# Side-chain swaps in a minibinder against ribosomal protein bL27

The target was the bacterial large ribosomal subunit protein bL27.

Target sequence: MAHKKAGGASAQQKGNVAGKRLGIKVSGGSVVKPGQIIARQRGKTFLPGNNVGMGKDFTIYSLVNGIVAFVYATRRKKKINVVLSKQSQAA

Starting binder sequence: SLDEEQIKMLIKNAKFFLKIVKDVKKRGKFDKEFVKSIANFFRENIKIMGEDFGEYKERFEKALSRLLKNPKLYMEFLEEAEKVGKEILEKLQQ

Co-folded model of the target and the binder:
Amino acid sequence: MAHKKAGGASAQQKGNVAGKRLGIKVSGGSVVKPGQIIARQRGKTFLPGNNVGMGKDFTIYSLVNGIVAFVYATRRKKKINVVLSKQSQAA
Amino acid sequence: SLDEEQIKMLIKNAKFFLKIVKDVKKRGKFDKEFVKSIANFFRENIKIMGEDFGEYKERFEKALSRLLKNPKLYMEFLEEAEKVGKEILEKLQQ
Repeated sequence: MAHKKAGGASAQQKGNVAGKRLGIKVSGGSVVKPGQIIARQRGKTFLPGNNVGMGKDFTIYSLVNGIVAFVYATRRKKKINVVLSKQSQAA
Repeated sequence: SLDEEQIKMLIKNAKFFLKIVKDVKKRGKFDKEFVKSIANFFRENIKIMGEDFGEYKERFEKALSRLLKNPKLYMEFLEEAEKVGKEILEKLQQ
């Protein structure tokens, strides 16, 4: 029996949402806009913090213009915040 | 007690806080929503630092309370926030 793990790489995908990859999409210190996705996750790996929303699929997104910052909620659990910042970054 | 990863994140966040305060001081314009946002960020971080940082929490909250009663104190608030942030950063790096 030839049981290969490396075959159809697309067939090895695990419960990803609608063909989109899980993970952090916007790093700490980066500027974000309202509605911009910050992280895709299957569960509550990150909690929504200030100025941040979470969808039914656990997607973390910004509610405002600002800058992403990560904060510990507990020893093992992080929150994602967006801190308001005036648009002093207009190129 | 704080582990190494938590201390690194707190240091990063303290530097970020100081950068924001310095940038806003250049503009000098009171914005209540900004103040709420930065206060919430401060509170989220100071909460996990523990009792040894309680004096910084008291100083920040006092300065904030005075600002909210009198917006003309905005620069005074920003100066105190910067001082508090610098002292926290120094303590974290000990």

Every structure and every effect on binding described here came from computation, not from measurement.

## Helix 2 and its neighbours

The first mutant set F41V, in binder helix 2, against the starting design, our initial reference: a large predicted advantage to the reference. F41 had rested on target strand residues A69, V71 and V83, whereas the mutant could not be placed reliably. Valine was probably too short to cover this hydrophobic patch.

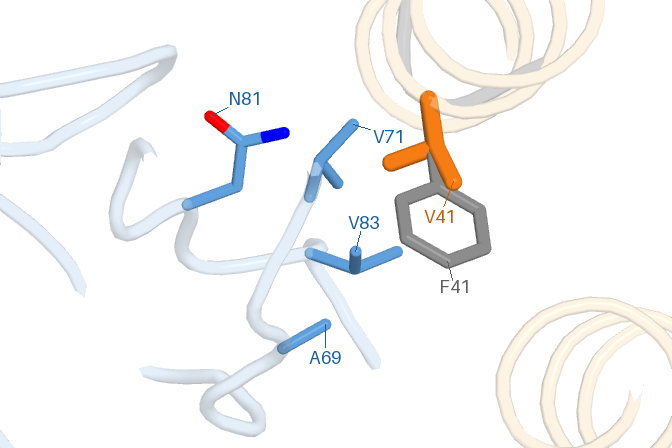
F41V laid onto the earlier pose, with the old side chain gray, the new one orange, and target A69, V71, N81 and V83 blue. Here and below, any dashes link polar atoms that lie close in one sampled model; the text follows the consensus of the predictions, so the two can differ.

I'd call I48Y, further along helix 2, a loser by a wide margin for predicted binding. Isoleucine had leaned against target Y72, and with tyrosine no convincing complex emerged. A longer, rigid ring may not have fitted beside the target's own.

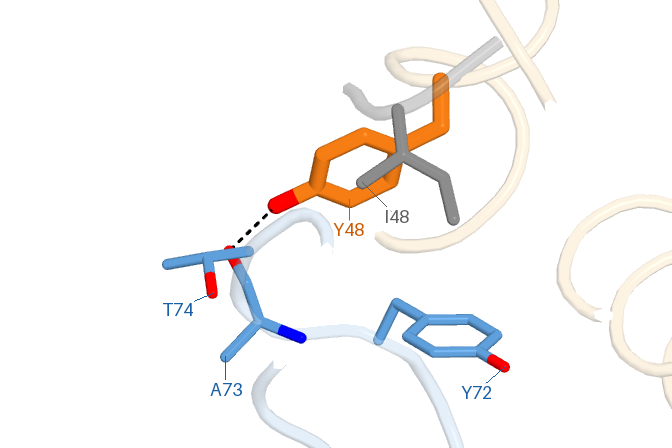
I48Y beside target Y72, A73 and T74.

With Q6I in helix 1 and S37I in helix 2 swapped in, the binder ended up much weaker in the prediction. Q6 had contacted target Y72, while S37 had nestled against target L84 and hydrogen-bonded to its backbone. An isoleucine side chain cannot make that bond, but with paired swaps and an uncertain pose, neither could be blamed alone.

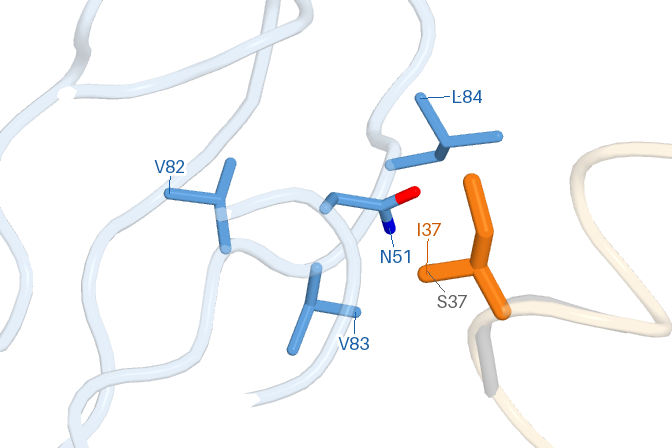
S37I laid onto the earlier pose, near target N51, V83 and L84.

Taken alone, the loop mutant D31P was predicted to bind far less tightly than the reference. D31 had made no consistent target contact and the mutant had no dependable pose, so contacts did not explain the loss. Proline may have distorted the binder's loop by restricting its backbone.

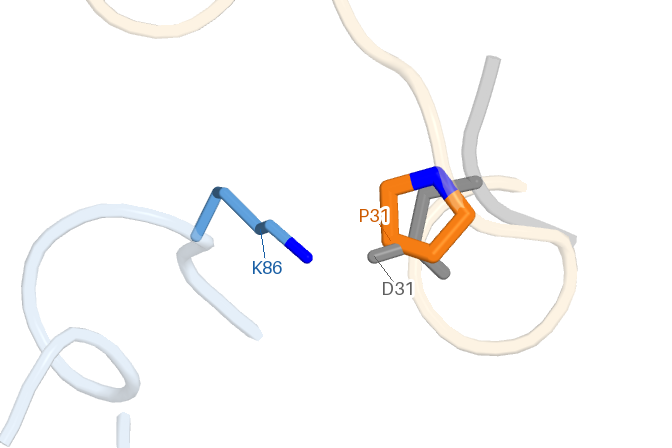
D31P near target K86.

## Along the target strands

The next change was M9Q with V24Y, both in helix 1, and the modelled hold on the target was tighter. M9 had lain against target F70, V71, Y72 and K78. Glutamine kept the contacts with F70 and Y72 and added a hydrogen bond to the F70 backbone, while binder Y24 only grazed target L84, S85 and K86. Binder E5 lost its salt bridge to target K78, and binder E44 its packing against target K79. An amide suits exposed strand backbone, but neither swap was tested alone. This mutant became the reference.

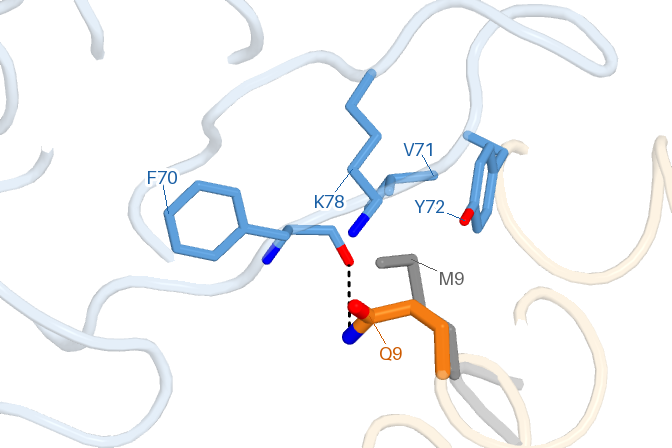
M9Q among target F70, V71, Y72 and K78.

K19R in helix 1 plus S37F in helix 2, versus the new reference, gave a large computed advantage to the reference. K19 had merely brushed target Q87, whereas S37 had bonded to the backbone of target L84. The mutant's placement was unresolved. Both mutants with a bulky hydrophobe at position 37 fared badly, suggesting a need for a small polar residue, although each carried a second swap.

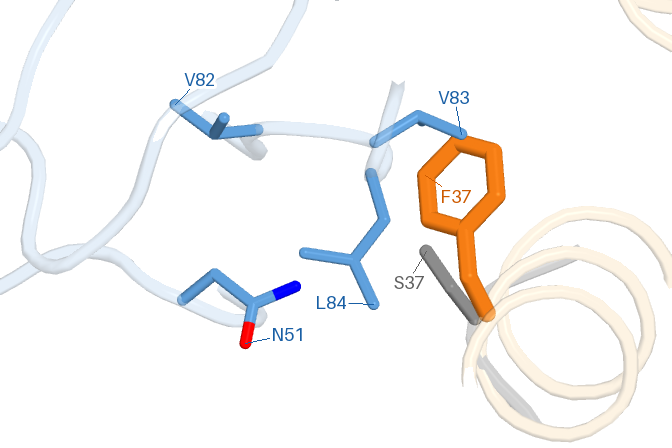
S37F laid onto the earlier pose, near target N51, V83 and L84.

I'd call F41Y a heavy loser for modelled binding. Phenylalanine's fit against target A69, V71 and V83 gave way to no trustworthy pose. Tyrosine adds only a hydroxyl, which may have been crowded or buried without a partner. Together with F41V, this suggested a patch selective for both size and nonpolar character.

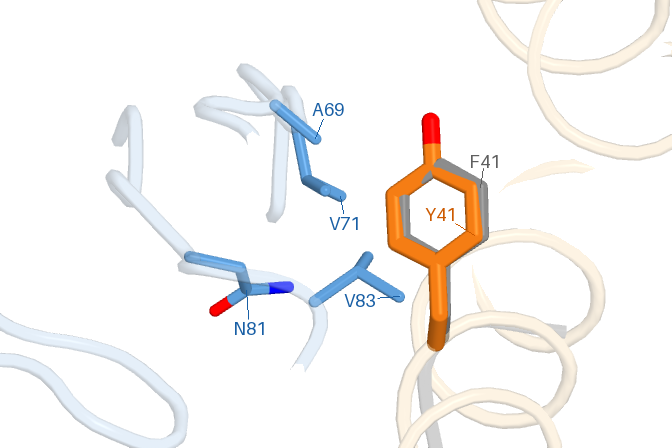
F41Y facing target A69, V71, N81 and V83.

Swapping in Q9F left a binder predicted to be far weaker. Glutamine had bonded to the backbone of target F70 and lain against F70 and Y72, but the mutant found no well-defined placement. Since methionine had been accommodated without that bond, the ring's rigid bulk was a likelier problem than the missing bond alone.

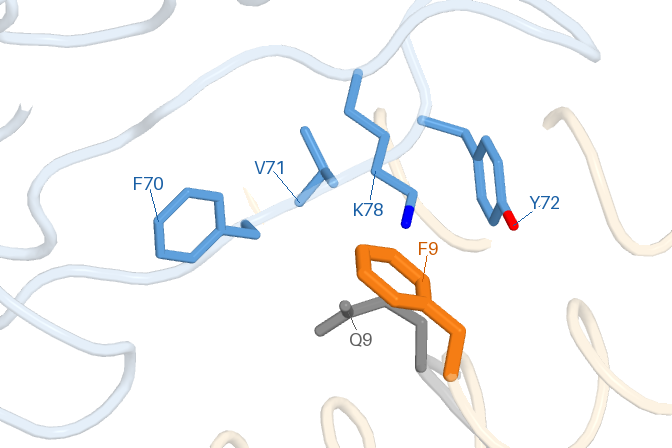
Q9F among target F70, V71, Y72 and K78.

On its own, E44K in helix 2 was expected to bind much less tightly than the reference. Glutamate had formed a salt bridge with target K79 and hydrogen bonds with target N50 and N81. The mutant had no reliable pose, plausibly because lysine turned attraction to K79 into repulsion.

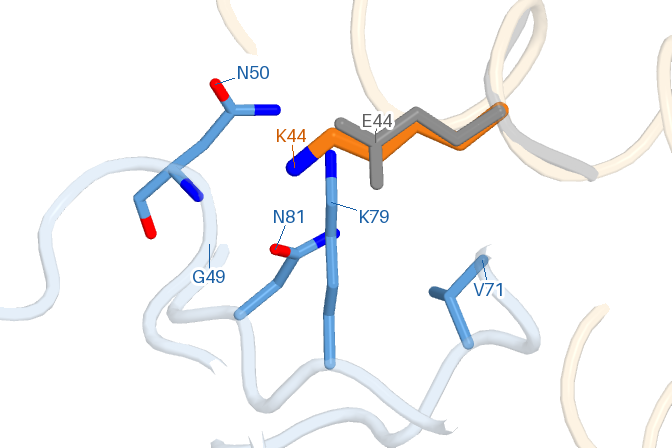
E44K laid onto the earlier pose, near target N50, K79 and N81.

## The middle of helix 1

The change F16I made the predicted hold much tighter. Phenylalanine had covered target I67, A69 and V83, whereas isoleucine sat against target G29. Binder K12 gained contact with target G28, and binder I20 with target I67 and V83. The smaller side chain may have let helix 1 settle against the glycines, which allow close approach because they lack side chains. F16I was carried forward into the reference.

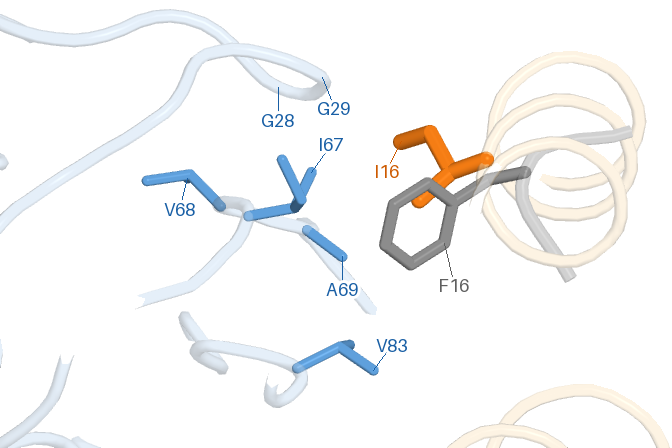
F16I with target G28, G29, I67, A69 and V83.

D3E with K12Q, versus this reference, was a predicted tie, and neither was kept. In the binder's opening loop, D3 had skimmed target R75 and R76, and E3 skimmed only R75. Q12 replaced lysine's packing against target G28 with a hydrogen bond to its backbone, and binder I16 gained contact with target A69. A new hydrogen bond need not bring a gain, since its partners must first give up water.

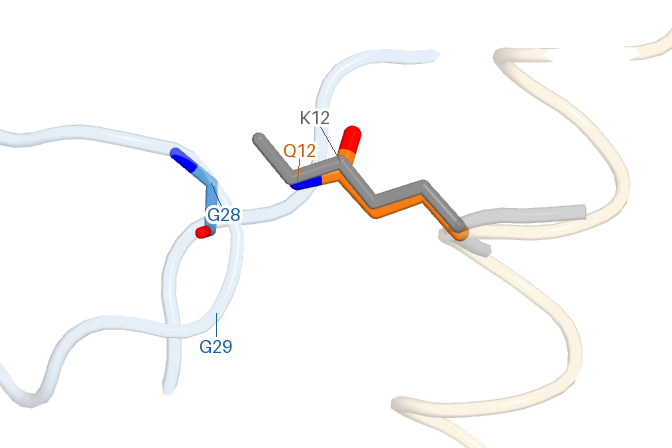
K12Q beside target G28 and G29.

I'd call K12T neutral for predicted binding, so the reference stood. Threonine lost the contact with target G28, while binder R27 picked up target Q87. With lysine, glutamine and threonine all tolerated, position 12 seemed to contribute little.

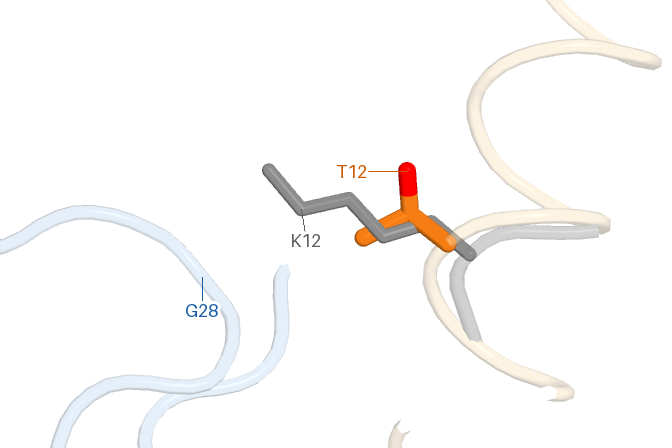
K12T near target G28.

With I20F swapped in, the binder came out far weaker in the model. Phenylalanine retained isoleucine's contacts with target I67 and V83 and also reached target S85, but binder S37 lost both its packing and its hydrogen bond at target L84. The larger ring may have propped helix 2 away from the target.

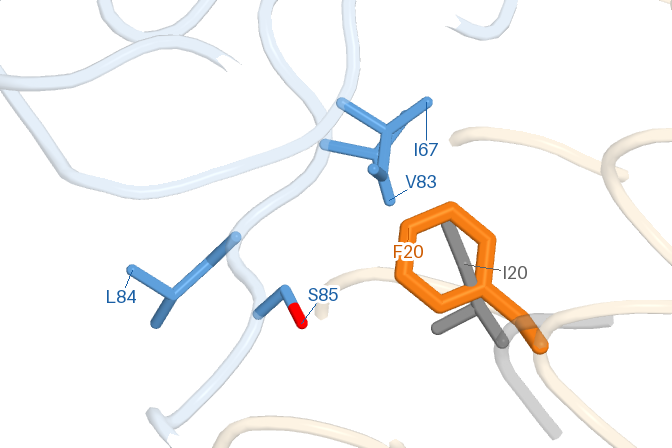
I20F against target I67, V83, L84 and S85.

## The margins of the interface

Taken alone, N40S in helix 2 was expected to bind about as tightly as the reference, and it was not retained. Serine turned a faint contact with target N50 into a hydrogen bond, and binder I16 gained contact with target A69. A bond to this target loop perhaps offered little over bonding to water.

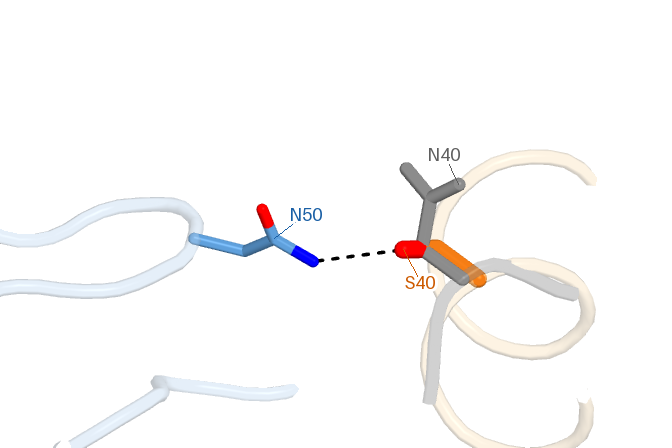
N40S beside target N50.

The change E5F, early in helix 1, left the computed hold neither tighter nor looser, and the reference stayed. Glutamate had only glancing contact with target Y72 and K78, and phenylalanine likewise with Y72. The ring apparently lay too far out to bury useful surface.

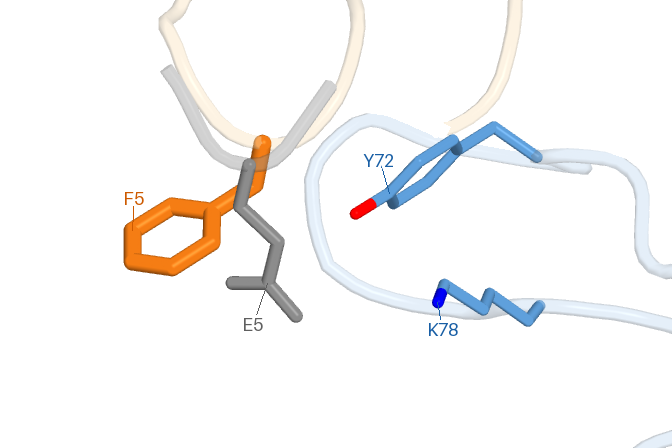
E5F near target Y72 and K78.

I38L in helix 2, versus the reference, gave the predicted advantage to the mutant, which became the reference. Both side chains only just reached target V83, so the differences lay elsewhere. Binder I16 gained contact with target G28, and binder K19 and Y24 formed hydrogen bonds to the backbones of target G29 and L84, respectively. Binder D31 lost a salt bridge to target K86. Leucine's different branching may have adjusted how the helices sat together.

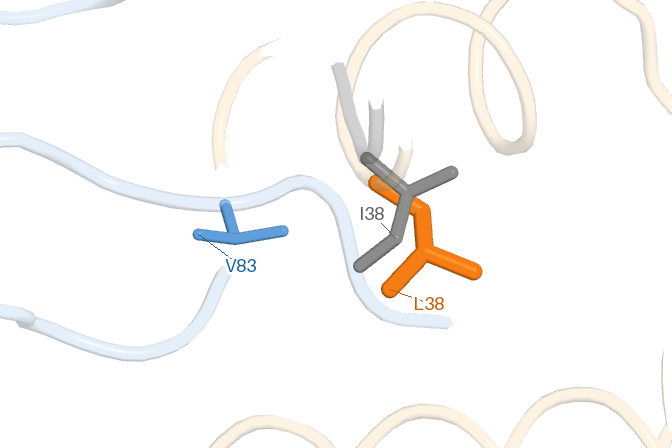
I38L beside target V83.

## The whole interface

The best design carried M9Q, F16I, V24Y and I38L. It was predicted to bind far better than the start, with a confidently modelled interface.

Final binder sequence: SLDEEQIKQLIKNAKIFLKIVKDYKKRGKFDKEFVKSLANFFRENIKIMGEDFGEYKERFEKALSRLLKNPKLYMEFLEEAEKVGKEILEKLQQ

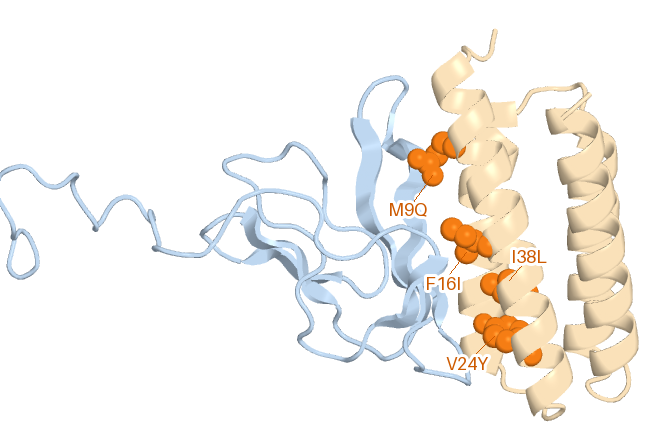
The final complex, with the target pale blue, the binder pale orange and the side chains that differ from the start as orange spheres.

The predictions favored closely sized hydrophobic side chains on the binder: F41 on target A69, V71 and V83, I20 on target I67 and V83, and I48 on target Y72. They also preferred isoleucine to phenylalanine at position 16, against target G28 and G29, and leucine at position 38.

Around these, the favored design used polar side chains to reach the target's backbone: binder Q9 and N13 to target F70, binder K19 to target G29, and binder Y24 and S37 to target L84. An acidic residue at binder position 44 complemented target K79, while binder positions 3, 5, 12 and 40 tolerated the swaps tried.

The predictions argued against aromatic rings at binder positions 9, 20 and 48, a smaller or more polar residue at 41, a positive charge at 44, proline at 31 and, less certainly, hydrophobic bulk at 37.